# Varying a nanobody against UPF0237 protein BWY41_01679

The target was UPF0237 protein BWY41_01679: MSINDIASSNFAEEQPAEQQDKVVITVVGKDRVGIIAAVTSLLAENQVNIEDITQKILNEYFTMILIGDLSHCAISLADLKKHLIQKGEEIGVQIFLQHTSVFQAMHRI

The starting nanobody, numbered sequentially along its chain: QLQLVESGGGLVQAGGSMRLSCAASWNIFHYFMGWHRQAPGKQRELVAKIIVNITDYADSVKGRFTISRDNTKNTVYLQMNSLKVEDTAVYYCAASLTLTDPEYWGQGTQVTVSS

The two are predicted to dock like this:
Amino acid sequence: MSINDIASSNFAEEQPAEQQDKVVITVVGKDRVGIIAAVTSLLAENQVNIEDITQKILNEYFTMILIGDLSHCAISLADLKKHLIQKGEEIGVQIFLQHTSVFQAMHRI
Amino acid sequence: QLQLVESGGGLVQAGGSMRLSCAASWNIFHYFMGWHRQAPGKQRELVAKIIVNITDYADSVKGRFTISRDNTKNTVYLQMNSLKVEDTAVYYCAASLTLTDPEYWGQGTQVTVSS
């Protein structure tokens, strides 16, 4: 199993029947101008509303976790992932994506 | 229930080495994972953190401690070399989707370095 497969895998726990259509996106790589703008512009183009961003420079590396809402996203999760991975390659960072069913079980009611 | 469980602490002589483990009950891939420590009479302090493969360390442990992870086991490690008496503390594993306040903590494991 590749690291990208692990990052995308869903370790489901038993949970209420209710599902929210959300995504966690993690970005890591050498710090450079425009990483946030590039990622957030791609999300906006695909109608993904950003609910939370946590960003930090760690040991000169850019790190970011972003929570996005897919409720109005017209493209599939697979296509969104492909676009984000391609964007990461263009700007020299790694981008990982996971659907929120695991995070709903972990966060709260 | 979501859990972080530390292991590997104990008594060690100064100059020695010790490896701590933190096993998580869920997929921690996207989390900032960290080791914190609290020495007697002091506030808890960050020792090392990792997100994906990016690491950072407190100045007091750079070059001596190494944080790492095994994504297939949902486990984070802290390799501690060249231990000093001032490294004596309870060591806590922490997980967070934010950088400011970890959301989950383990129970801690005692590390005691004797001179």

However plausible they look, all structures and binding effects here were computed, not measured.

## Candidate 1: T98L

T98L, in CDR3, yielded a binder predicted to grip the target more firmly than the starting design. Thr98 had only grazed the target's Thr54. Leucine made a backbone hydrogen bond to that residue and rested against the target's Asp52, Ile65 and Ile67. These gains apparently outweighed the binder's Leu99 losing touch with target residues Thr54 and Lys56. This candidate became the incumbent, the design to beat.

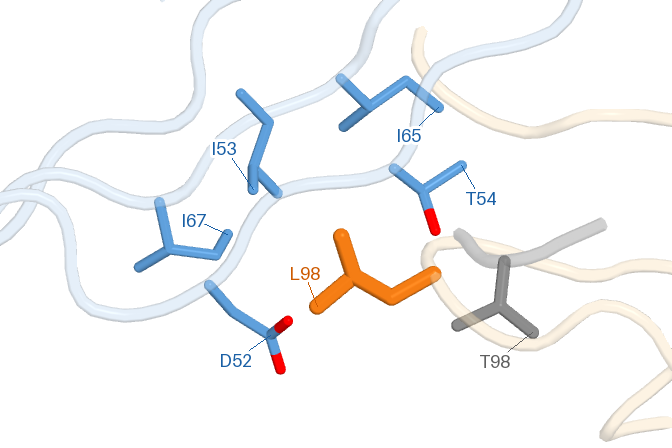
T98L near target Asp52, Thr54, Ile65 and Ile67, with the old side chain gray, the new one orange and target residues blue. Only one of the repeated predictions is pictured each time, with dashes for its possible hydrogen bonds; the text follows the consensus of the predictions, so the two can differ.

## Candidate 2: I51L

The I51L variant was modelled as roughly equivalent to the incumbent. In CDR2, Ile51 had sat against the target's Thr26 and Thr63, and leucine extended that patch to Val28 and Ile65. The wider reach brought no clear benefit, so isoleucine stayed.

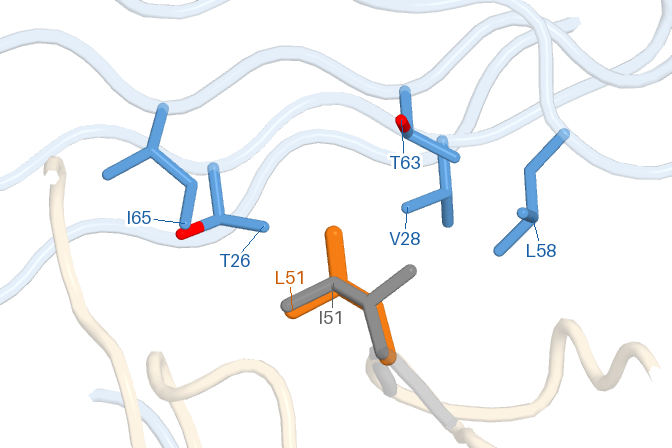
I51L among target Thr26, Val28, Thr63 and Ile65.

## Candidate 3: K49R

Predicted binding under K49R was essentially preserved. This CDR2 lysine had leaned on the target's Leu58, whereas arginine put its positive charge near the target's Lys56. New contacts from the binder's Tyr31 and Leu97 to target Val102 may have offset any repulsion. The change was not kept.

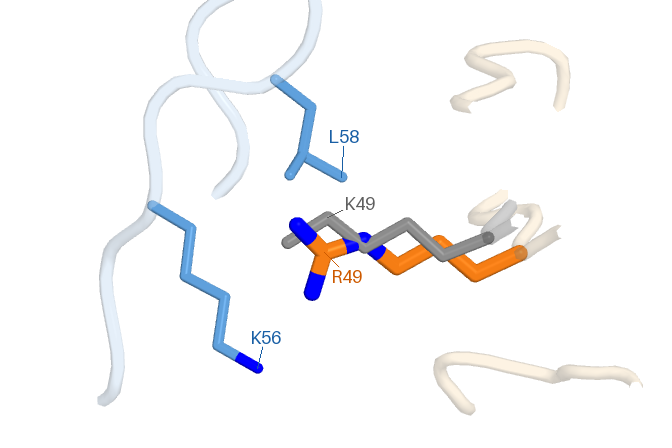
K49R beside target Lys56 and Leu58.

## Candidate 4: L97A

With L97A in place, the binder was predicted to fall far short of the incumbent. Leu97, in CDR3, had nestled against Ile65 on a target strand, which alanine's methyl group could scarcely reach. Lost hydrophobic packing was the likely cost.

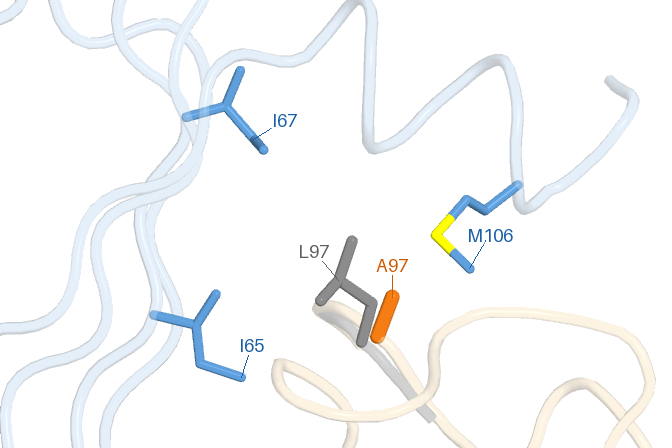
L97A near target Ile65, Ile67 and Met106.

## Candidate 5: L97Y

L97Y pushed predicted binding sharply downward. Leucine had met the target's Ile65, but the tyrosine variant could not be placed reliably, leaving no new contacts to interpret. Taken with alanine, this suggested a need for a medium-sized aliphatic side chain, and Leu97 remained.

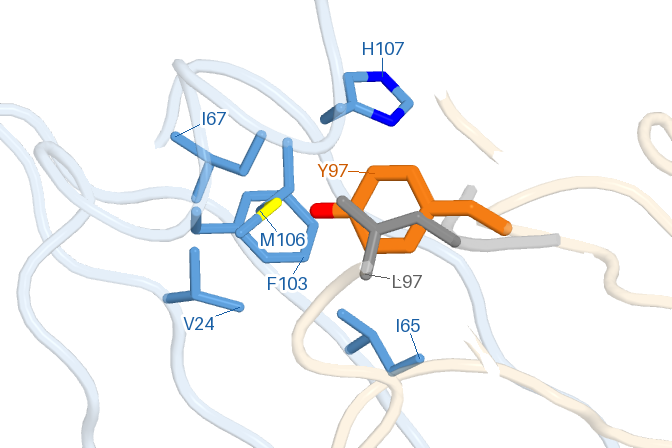
L97Y with target Val24, Ile65, Phe103 and Met106.

## Candidate 6: Y31M

Y31M gave a binder expected to hold the target less firmly than the incumbent. Tyr31, in CDR1, had lain against Phe103 on a target helix. Methionine met the target's Met106 instead, as did the binder's Trp26 and Tyr104. Those additions seemingly could not replace the pairing of aromatic rings, and tyrosine was retained.

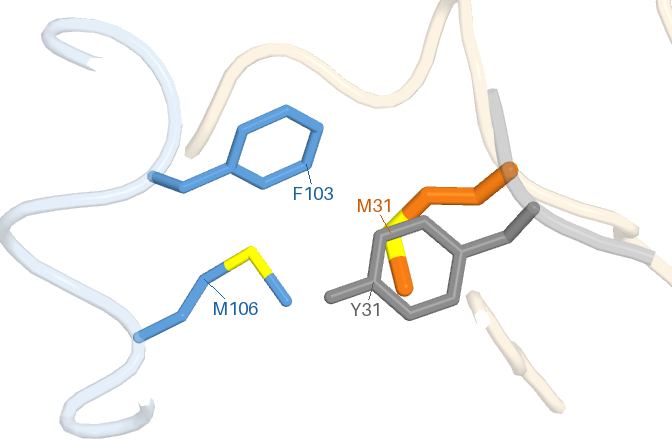
Y31M beside target Phe103 and Met106.

## Candidate 7: L98N

Set against the incumbent, the L98N variant was a stronger binder in the predictions. Asparagine gave up leucine's contacts with target Asp52, Ile65 and Ile67 and simply rested on target Thr54. The backbone hydrogen bond to Thr54 passed to the binder's Leu99, which also packed there. Elsewhere, the binder's Ile51 reached target Ile65, while Phe32 and Lys49 of the binder lost contacts.

A polar residue at 98 may have helped by letting its neighbour settle against the target strand. This candidate became the incumbent.

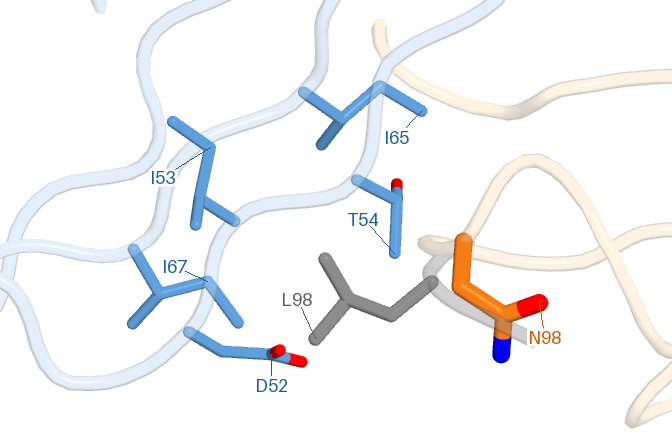
L98N near target Asp52, Thr54, Ile65 and Ile67.

## Candidate 8: Y31R

Computed binding under Y31R was severely impaired. Tyr31 only brushed the target's Met106 in this incumbent, and arginine was similarly distant from target Ile65 and Phe103. However, the nanobody shifted, and its Leu99 lost the target's Gln55, Thr63 and Met64. A charge near this hydrophobic surface may have unsettled the wider fit, and the change was dropped.

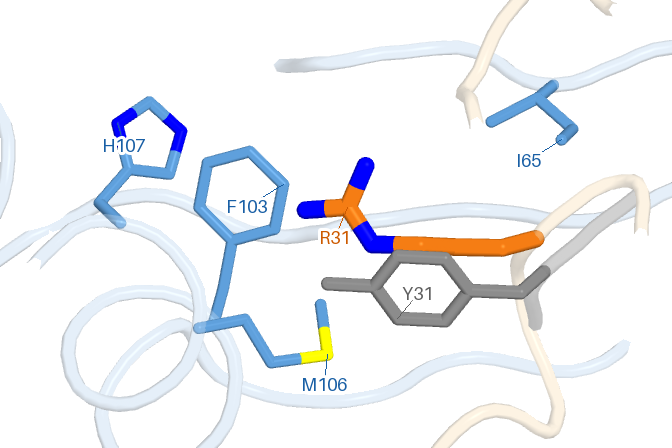
Y31R with target Ile65, Phe103, Met106 and His107.

## Candidate 9: F29N

With F29N, the binder underperformed the incumbent by a wide predicted margin. Phe29, in CDR1, had pressed against the target's Phe96, and no dependable binding arrangement emerged with asparagine. A small polar amide was probably a poor substitute for that ring, so Phe29 stayed.

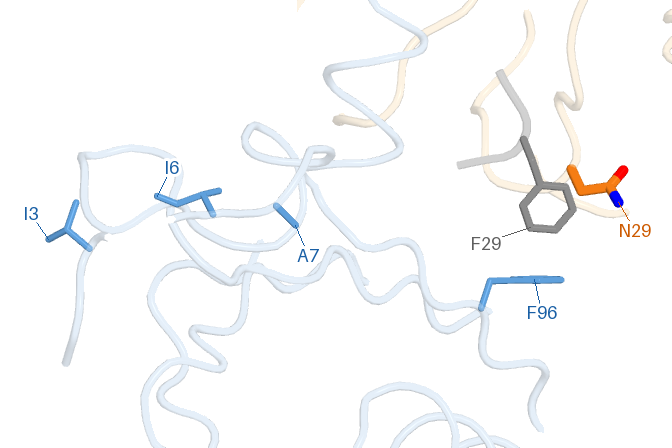
F29N with target Ile3, Ile6, Ala7 and Phe96.

## Candidate 10: I51L

I51L, now alongside Asn98, pushed predicted binding upward. Leucine kept isoleucine's contacts with target Thr26, Thr63 and Ile65 and added Val28. The nanobody also repositioned, bringing its Lys49 against target Leu58 and its Asp56 against target Asn59.

The same change had been neutral alongside Leu98, so the value of leucine's different branching apparently depended on how CDR3 sat. This candidate took over as the incumbent.

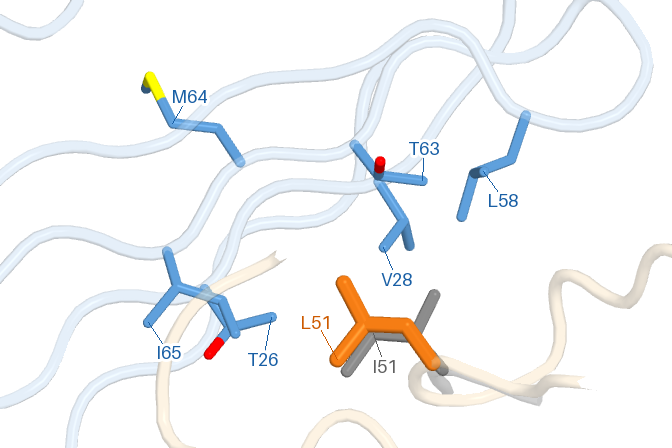
I51L among target Thr26, Val28, Leu58, Thr63 and Ile65.

## Candidate 11: D56Y

D56Y produced a binder modelled to grip far less firmly than the incumbent. Asp56, in CDR2, had fitted against Asn59 in a target loop, while tyrosine merely skimmed that residue and neighbouring Leu58. The binder moved, and its Leu99 lost the backbone hydrogen bond to target Thr54. The ring may have been too bulky for the earlier fit, and aspartate was kept.

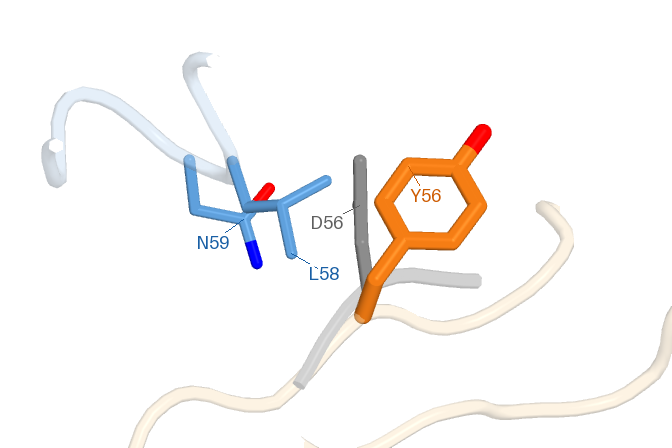
D56Y beside target Leu58 and Asn59.

## Candidate 12: I54L

The I54L variant was predicted to be a much weaker binder than the incumbent. The binder's Ile54, in CDR2, had tucked against target Val28, Leu58, Tyr61 and Thr63. With leucine, the complex was too uncertain to interpret. Since both are hydrophobic and equal in size, isoleucine's branching near the backbone probably mattered, and it stayed.

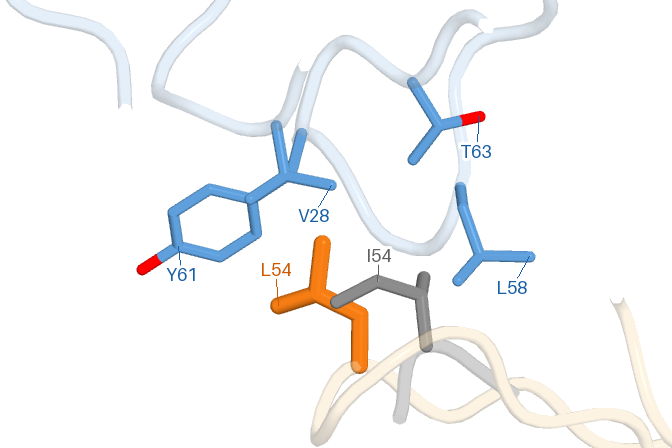
I54L among target Val28, Leu58, Tyr61 and Thr63.

## Candidate 13: H30Y

Modelled binding under H30Y was greatly impaired. His30, in CDR1, had hydrogen-bonded to the target's Thr26 while fitting against its Val24, Phe96, Leu97 and Gln98. The tyrosine variant had no trustworthy placement. Its larger ring presumably could not reproduce that mix of shape and polarity, and the change was discarded.

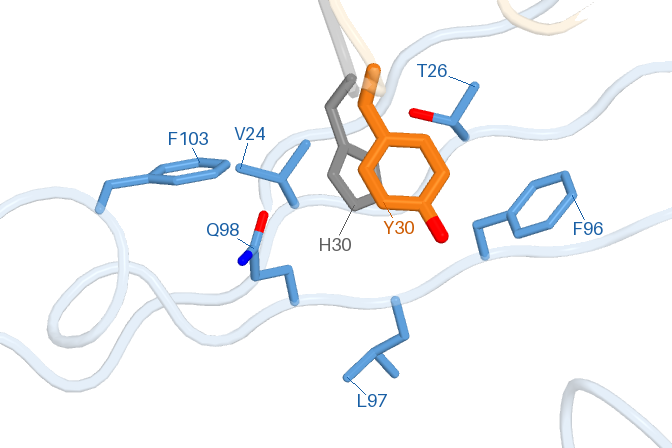
H30Y laid onto the incumbent's pose, with target Val24, Thr26, Phe96, Leu97 and Gln98.

## Candidate 14: S96V

With S96V in place, the binder trailed far behind the incumbent in predicted binding. Ser96, in CDR3, had hardly reached the target's Ile65, and valine found no consistent partner. The binder shifted, its Leu97 leaving target Val24 and its Asn98 trading target Thr54 for Asp52. The harm was probably indirect, through the shape of the loop. Serine remained.

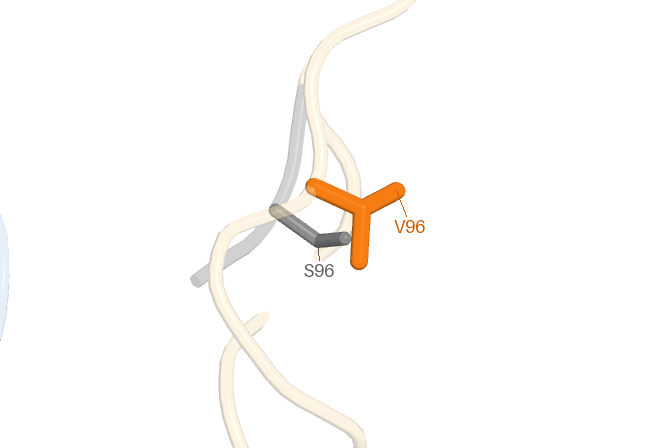
S96V, with no target residue close enough to be drawn.

## Candidate 15: W26E

W26E drove expected binding steeply downward. Trp26, in CDR1, had rested on His107 in the target's helix, whereas glutamate made only glancing contact with target Phe103 and Ala105. The binder moved, and its Leu99 lost target Met64. A flexible, charged side chain likely could not replace tryptophan's broad face, and the incumbent stood.

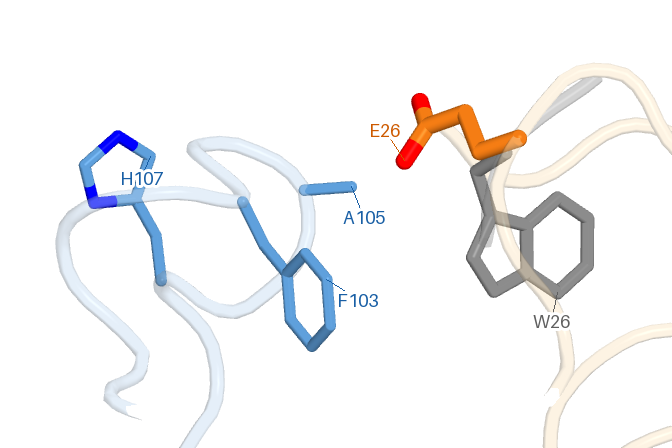
W26E near target Phe103, Ala105 and His107.

## Candidate 16: F32E

F32E yielded a binder with a far weaker predicted grip than the incumbent's. Phe32, in CDR1, had covered the target's Leu58, while glutamate formed a salt bridge with target Lys56. As the binder shifted, its Leu51, Ile54 and Leu97 lost target Ile65, Thr63 and Val24, respectively. The charge pair apparently did not repay the lost packing, so phenylalanine stayed.

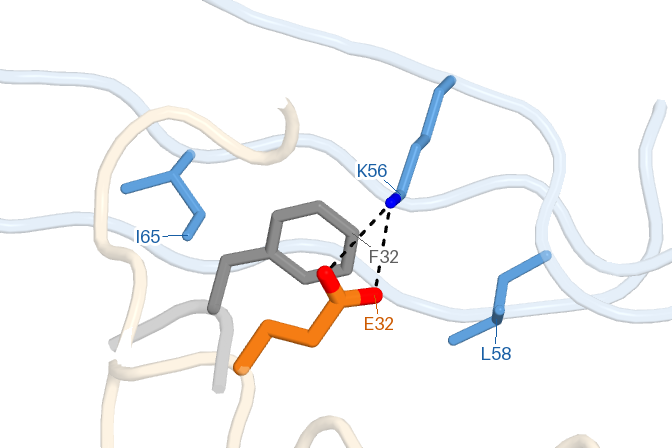
F32E with target Lys56, Leu58 and Ile65.

## Candidate 17: H30I

Set against the incumbent, the H30I variant was computed to be a far weaker binder. Its position on the target was unresolved, but an isoleucine side chain cannot make histidine's hydrogen bond to target Thr26. Together with tyrosine, this suggested that neither aromatic nor aliphatic bulk could replace the compact polar ring. His30 was retained.

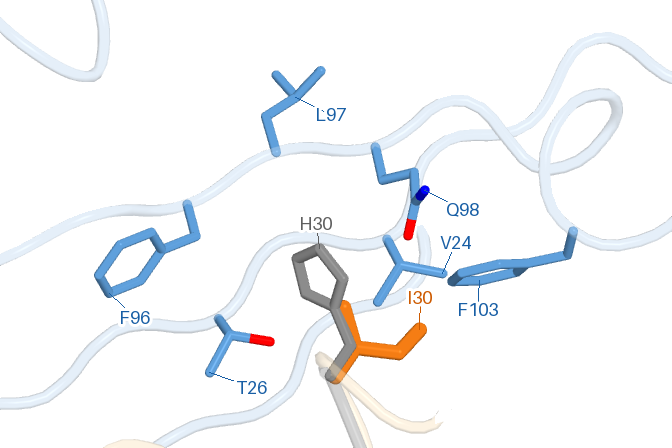
H30I laid onto the incumbent's pose, with target Val24, Thr26, Phe96, Leu97 and Gln98.

## The final design: I51L and T98N

Candidate 10 was the best overall, with far better predicted binding than the start. It carried I51L and T98N, the latter reached by way of leucine.

Its sequence: QLQLVESGGGLVQAGGSMRLSCAASWNIFHYFMGWHRQAPGKQRELVAKILVNITDYADSVKGRFTISRDNTKNTVYLQMNSLKVEDTAVYYCAASLNLTDPEYWGQGTQVTVSS

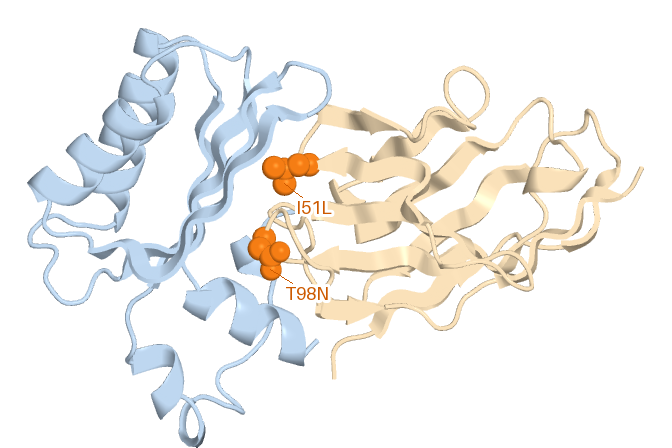
The whole final complex, with the target pale blue, the binder pale orange and the changed side chains, Leu51 and Asn98, as orange spheres.

## What this target wants from a binder

The predictions favored hydrophobic packing across the target's strands. In the confidently modelled final interface, the binder's Leu51, Val52 and Ile54 gathered around target Val28, and its Leu97 met target Val24. The binder's Leu99 lay across target Thr54 to Lys56 and Thr63 to Ile65, with a backbone hydrogen bond to Thr54. Next door, at binder position 98, asparagine did better than leucine, and leucine better than threonine. Shape mattered too: the binder did best with isoleucine at 54, leucine at 97 and, once Asn98 was present, leucine at 51.

In CDR1, the predictions favored rings: Trp26 against target His107, Phe29 against target Phe96, Phe32 against target Leu58, and His30 hydrogen-bonded to target Thr26. The binder's Tyr31 also beat both replacements tried.

They disfavored swapping those rings for the charged or other non-aromatic residues tried, even when a salt bridge resulted, and replacing the binder's small polar Asp56 or Ser96 with bulkier, more hydrophobic ones. Several such changes cost contacts elsewhere, so a side chain was best judged by its effect on the whole predicted interface.